The target is endoribonuclease YbeY from Candidatus Kuenenbacteria.

Target sequence: MIAIANHTHYQVPHKLVKTVLNKSCRVLKIKATELSVVFVTSAEIRKLNQTYRRQDKPTDVLSFVYCYKRGTLDGEIIICYKLTQRNAEKYRQSVNQEISRLLVHSLLHLIGYDHKETCSAKKMEALENKLINL

Starting minibinder: PSPSARERQKATLRENAPMFAAQLLNVARGGPPDVEFTPEQREIFELLQADPEVQEELRRAVNENPPDTGRERAERLEELILAFADRLQ

Backbone model:
């Protein structure tokens, strides 16, 4: 089940979020039992980034895995709508295109993909591009 | 460790309990931590991984696939980390 919450004054695209994540989970053979997507303010995500990552760098998304076993996923994706909007403008994409990219990126991170090493990053990027263009 | 070093370890545990709980869950999923620890944080994280109460909670989270919320599991880990800090000697 995909739950969506909005802590901002923006209208957020509930149908897009569910469509992107349901399609991606189907391709990845993931059962998302408890997956929440929460749209937050810049102040809120900065506080979360400090609390849970102790990192002083900007972020438009955070993700938290609670359980992933035998294709069953329980986790949370936190998106800063304002920073996503800014990045969409920077990359000349619609906000919905940027949200889709963040959702796919976050889902892959939740199930254990990383981008710290070059080989892992190329594999993750290729899969991200596949999922975004479904 | 000296008494002042132990007090610094306790402070580090309390200050970073939410981060350590999140990273314990990342490792339980079968991956590495996704943050870069300082040497002190790394040492403390290894002590947490060895704690029997933390190990039991992680075993429950991974193997039992319970219907309750994963956020409640993360909160229980935070409580266990704070308790570990209190009994660190």
């Amino acid at each position: 089940m995909i739950a969506i919450a909005n802590h901002t004054h923006y209208q957020v695209p509930h149908k897009l979020v569910k469509t992107v994540l349901n399609k991606s989970c189907r391709v990845l053979k993931i059962k998302a039992t408890e997956l929440s997507v929460v749209f937050v303010t810049s102040a809120e995500i900065r506080k979360l980034n400090q609390t849970y990552r102790r990192q002083d760098k900007p972020t438009d998304v955070l993700s938290f895995v609670y359980c992933y076993k035998r294709g069953t996923l329980d986790g949370e994706i936190i998106i800063c709508y304002k920073l996503t909007q800014r990045n969409a403008e920077k990359y000349r994409q619609s906000v919905n295109q940027e949200i889709s990219r963040l959702l796919v990126h976050s889902l892959l991170h939740l199930i254990g993909y990383d981008h710290k090493e070059t080989c892992s990053a190329k594999k993750m990027e290729a899969l991200e591009n596949k999922l975004i263009n479904l | 460790p000296s008494p002042s070093a132990r007090e610094r370890q306790k402070a580090t545990l309390r200050e970073n309990a939410p981060m350590f709980a999140a990273q314990l869950l990342n490792v339980a999923r079968g991956g590495p931590p996704d943050v870069e620890f300082t040497p002190e944080q790394r040492e403390i994280f290894e002590l947490l991984q060895a704690d029997p109460e933390v190990q039991e909670e992680l075993r429950r989270a991974v193997n039992e696939n319970p219907p309750d919320t994963g956020r409640e599991r993360a909160e229980r880990l935070e409580e266990l980390i704070l308790a570990f800090a209190d009994r660190l000697q």

Every structure and binding outcome here is a computational prediction, not a measurement.

## Design 1: E36K and A61I

Applied to the starting binder, our first template, E36K with A61I is predicted to be roughly binding-neutral. Loop position 36 makes no lasting contact with either charge, and I61 in helix 3 only grazes target Y66 and C67. Binder G70 loses its backbone hydrogen bond to target D74, and binder A74 its contact with target Y66, at no evident net cost. The template stays.

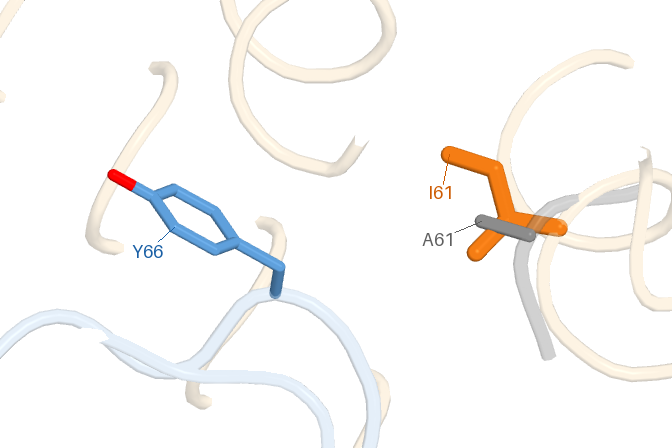
A61I beside target Y66, with the old side chain gray, the new one orange and the target's residues blue. Throughout, dashed lines are the polar contacts of just the one model drawn; the text goes by what most predictions agree on, which may be fewer bonds.

## Design 2: G31M

Once G31M is in the sequence, predicted affinity is far lower. The loop glycine has no stable target contact, and the variant cannot be placed reliably, so there are no new contacts to explain the drop. The template keeps G31.

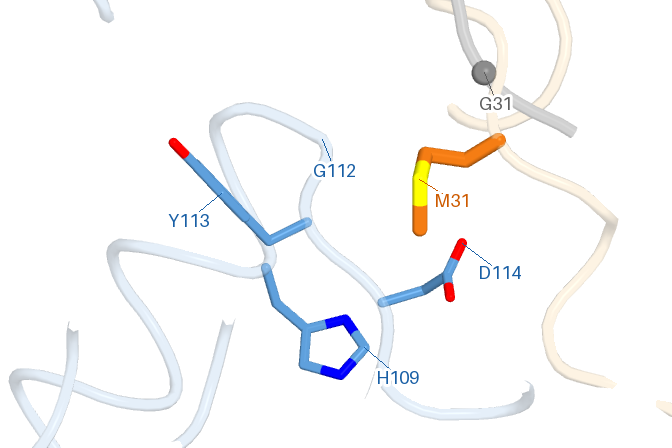
G31M with target H109, G112, Y113 and D114.

## Design 3: L25V and A61R

The model's output for L25V with A61R is greatly impaired binding. In helix 1, the shorter valine rests on target V65 instead of Y66, while binder R61 gains a hydrogen bond to the target Y66 backbone. Losing the tyrosine packing may outweigh that bond, but either substitution could be responsible, and neither is kept.

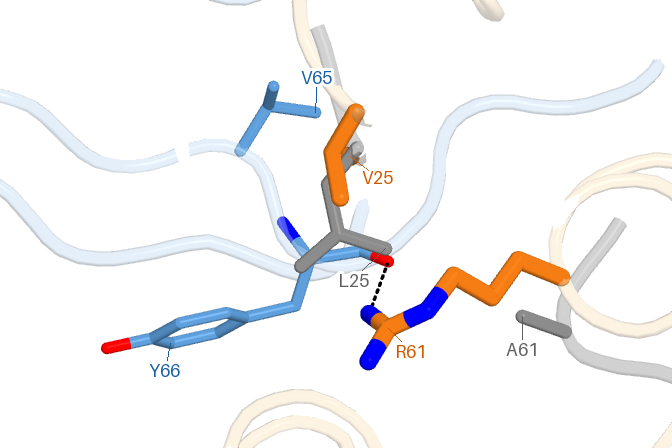
L25V and A61R with target V65 and Y66.

## Design 4: R71E

R71E is predicted to weaken binding severely. In the template, R71 in helix 4 forms a salt bridge with target E76. The variant has no dependable bound structure, but putting one acid opposite another plausibly turns attraction into repulsion. R71 stays.

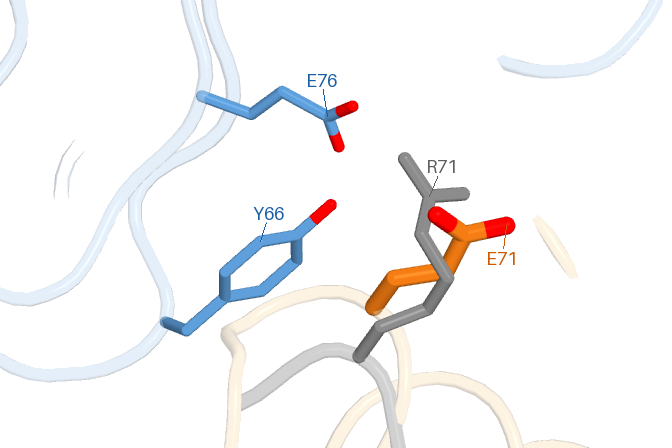
R71E laid onto the earlier design's pose, with target Y66 and E76.

## Design 5: R29N

Applied to the template, R29N favors binding in the prediction. The helix 1 arginine lies against target V65, Y68, I111 and G112 and hydrogen-bonds to the backbone of H109 and L110. Asparagine instead touches target V65 and C67 and bonds to the backbone of Y66 and Y68.

A short amide can both donate and accept hydrogen bonds, which probably suits this exposed strand. The gain comes even though binder M19 loses its packing with target R53, and binder L25 with target Y66. This becomes the template.

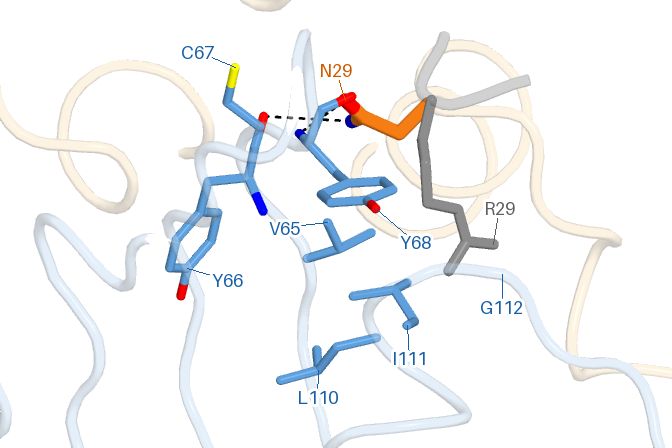
R29N with target V65 through Y68 and L110 through G112.

## Design 6: G31M and E79A

With G31M and E79A in place, expected affinity is higher. Where glycine only brushes target G112, methionine settles against V65 and H109. Position 79 in helix 4 has no lasting contact either way. Binder E64 gains contact with target K69 and a salt bridge to R70, while binder N63 loses its hydrogen bond to that lysine.

Why the contrast with design 2? The long R29 may have occupied the space methionine needs, although a contribution from E79A cannot be excluded. Both substitutions join the template.

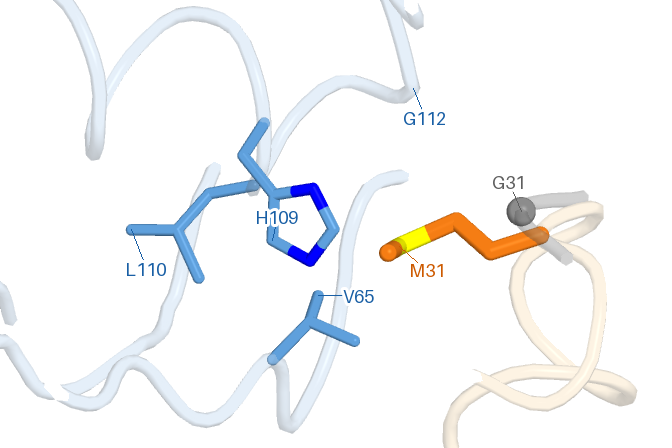
G31M with target V65, H109, L110 and G112.

## Design 7: D34L and R73L

For D34L with R73L, the model gives much poorer binding. Two salt bridges disappear: loop residue D34 to target R53, and helix 4 residue R73 to target D74. L34 leans on target H109 and L73 scarcely reaches target Y66, apparently poor compensation. Binder M31 and E64 also lose some packing. The pair is dropped.

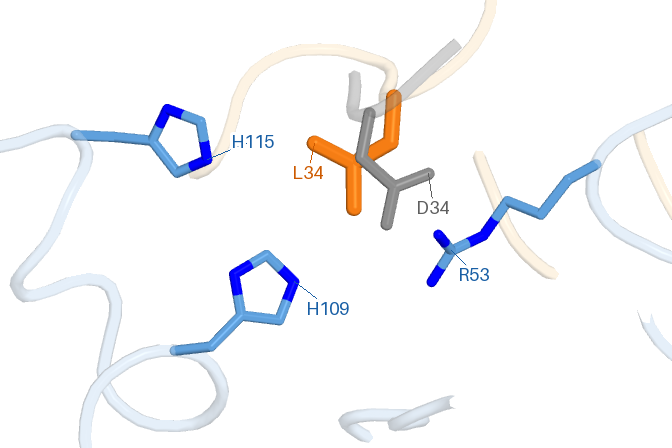
D34L with target R53, H109 and H115.

## Design 8: N26D and E64K

N26D with E64K is computed to weaken binding sharply. Position 26 in helix 1 just skims target V65 before and after. Loop residue 64 leaves target K69, R70 and T72 for a hydrogen bond to T33, contact with C67 and a salt bridge to D74. The charge reversal may draw the loop out of a better arrangement, though the new acid at 26 could also matter. Neither carries forward.

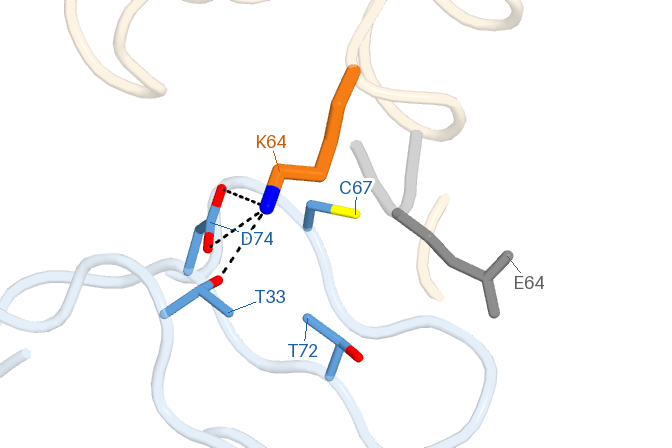
E64K with target T33, C67, T72 and D74, the old binder laid onto the new pose.

## Design 9: V62W

On this template, V62W is predicted to disfavor binding. The loop valine lightly touches target Y66, C67 and K69. Tryptophan presses more firmly on K69, but binder E64 loses its contacts with target K69 and R70, salt bridge included. The large ring seems to displace a useful neighbor, and V62 stays.

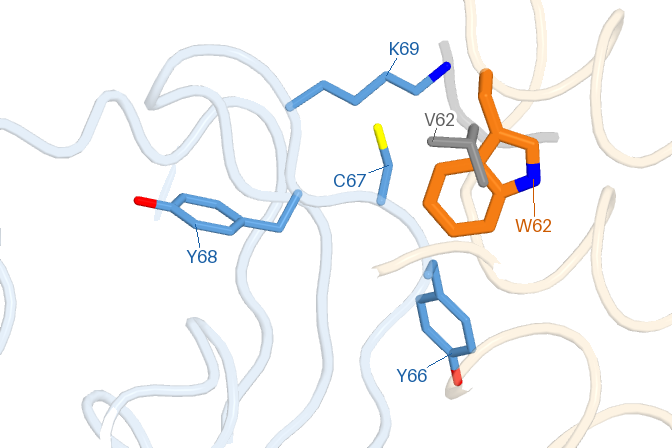
V62W with target Y66 through K69.

## Design 10: D34A and A74M

Once D34A and A74M are in, modelled affinity is about unchanged. A34 still touches target R53 but cannot form the salt bridge. In helix 4, M74 reaches target Y52 as well as Y66, and binder Q23 and E78 gain hydrogen bonds to target Y52. Gains and losses may cancel, or both may be small. The template remains as it is.

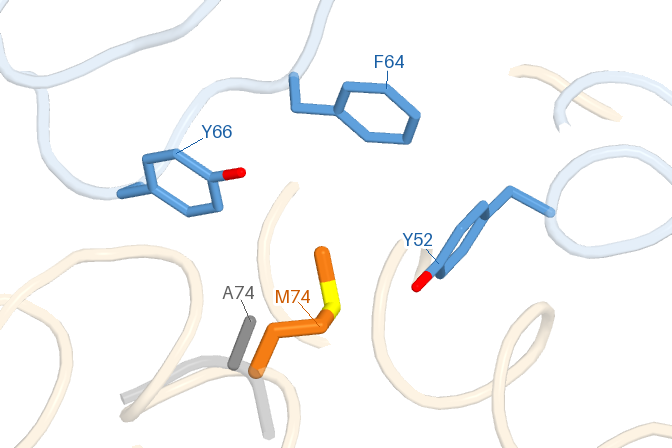
A74M with target Y52, F64 and Y66.

## Design 11: N29V

The model's output for N29V is severely impaired binding. Valine keeps the packing against target V65 and C67, but its side chain cannot hydrogen-bond to the backbone of Y66 and Y68. Since the two residues are similar in size, those bonds look like asparagine's main contribution. N29 is retained.

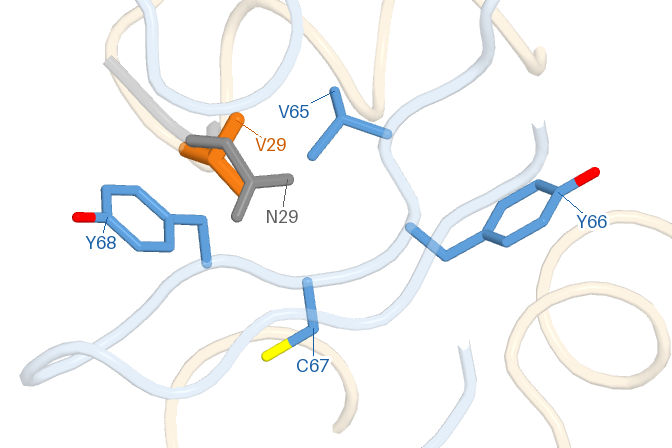
N29V with target V65 through Y68.

## Design 12: A22F

A22F is predicted to weaken binding. The helix 1 alanine makes only glancing contact with target Y52 and F64, whereas phenylalanine engages both, plus Y66. Binder N63 regains its bond to target K69, but binder E64 loses its hold on target K69 and R70. The added bulk may shift how the binder sits. A22 stays.

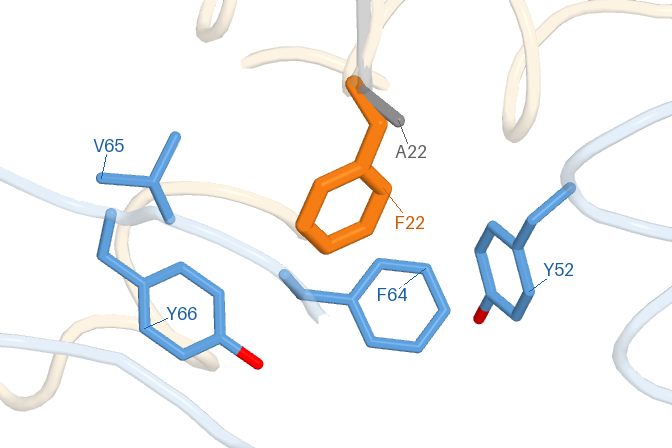
A22F with target Y52, F64, V65 and Y66.

## Design 13: P32D

Applied to the template, P32D disfavors binding in the model. The loop proline has no persistent target contact, and aspartate merely brushes target H115 and K116. The contacts do not explain the loss, though proline may help hold the loop's shape. P32 is kept.

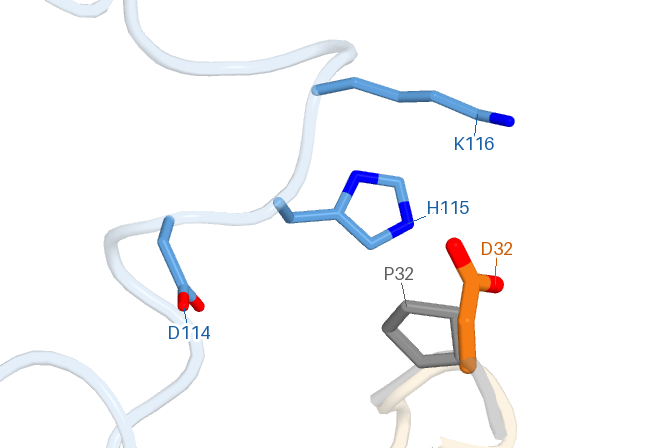
P32D with target D114, H115 and K116.

## Design 14: L25F and I44G

With L25F and I44G in the sequence, predicted affinity is higher. L25 only grazes target V65 and Y66 in this template, while phenylalanine sits against Y66. Position 44 in helix 2 has no stable contact either way. Binder M19 regains target R53, and binder D34 trades packing on that arginine for hydrogen bonds to it and to target H109. Binder N29 loses its packing with target V65.

Aromatic packing is the likelier source of the gain, but the substitutions are not tested separately. Both enter the template.

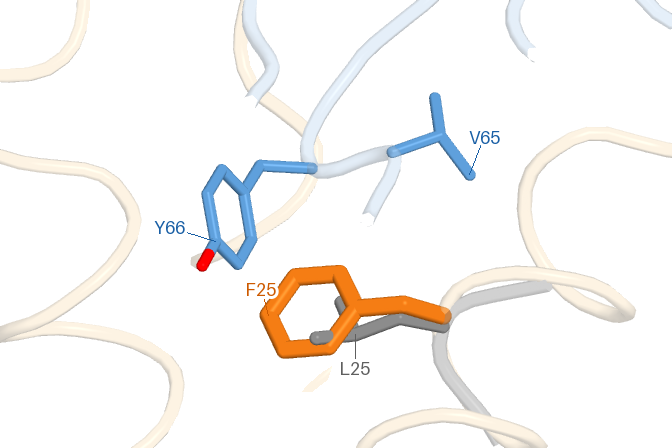
L25F with target V65 and Y66.

## Design 15: N26R and M31I

For N26R with M31I, the model gives essentially unaltered binding. I31 keeps methionine's contacts with target I111 and G112 but loses V65, which the longer R26 now covers. One change may offset the other, and the template stays.

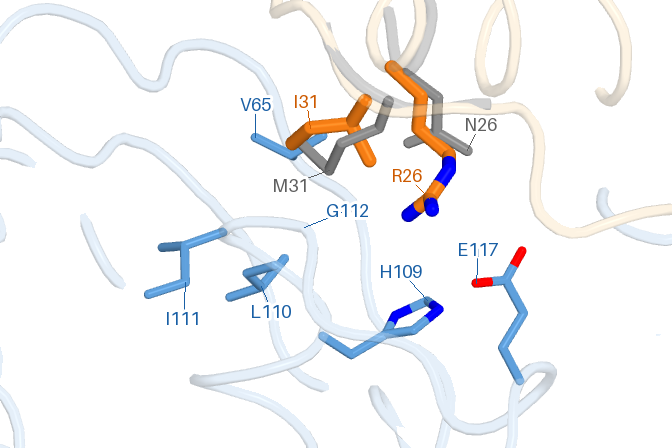
M31I and N26R with target V65, H109 through G112, and E117.

## Design 16: P18F

P18F is expected to weaken binding greatly. Both residues lie against target T51 and Y52 from helix 1, yet farther away binder V62 loses target K69 and binder E64 loses target T72. A bulky ring at one end of the interface may pry the other end loose. P18 remains.

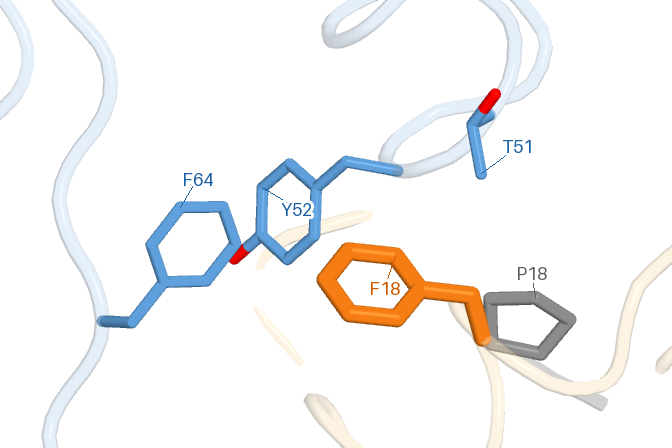
P18F with target T51, Y52 and F64.

## The resulting design

The best design overall carries L25F, R29N, G31M, I44G and E79A, and is predicted to bind far better than the start.

Final sequence: PSPSARERQKATLRENAPMFAAQLFNVANGMPPDVEFTPEQREGFELLQADPEVQEELRRAVNENPPDTGRERAERLEALILAFADRLQ

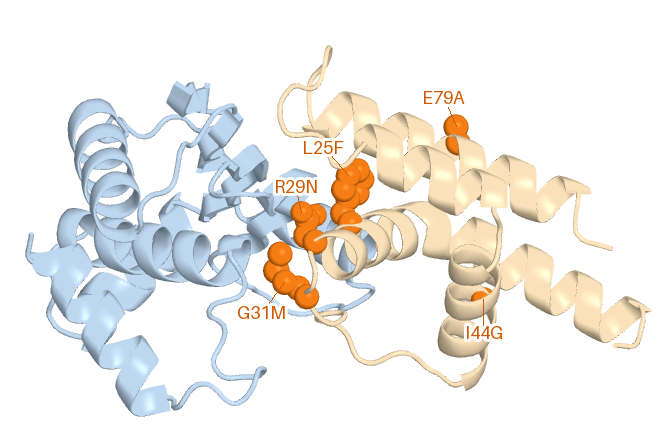
The final complex, with the target pale blue, the binder pale orange and the side chains that differ from the start as orange spheres.

## What this target wants

The predictions favor a binder built around the target's F64 to K69 strand. The clearest preference is asparagine at binder position 29, hydrogen-bonding to the strand's backbone. Paired substitutions also support an aromatic residue at 25 against target Y66 and, when 29 is asparagine, a hydrophobic residue at 31 near target V65, I111 and G112.

Around that center, they favor complementary charges: binder R71 with target E76, R73 with target D74, and E64 with target R70. Binder D34 pairs with target R53, although alanine is tolerated there alongside A74M.

They also favor compact side chains at binder positions 18, 22 and 62, and proline at 32. The things to avoid are large rings at those compact sites, reversed charges at the salt bridges, and a residue at 29 that packs without hydrogen-bonding.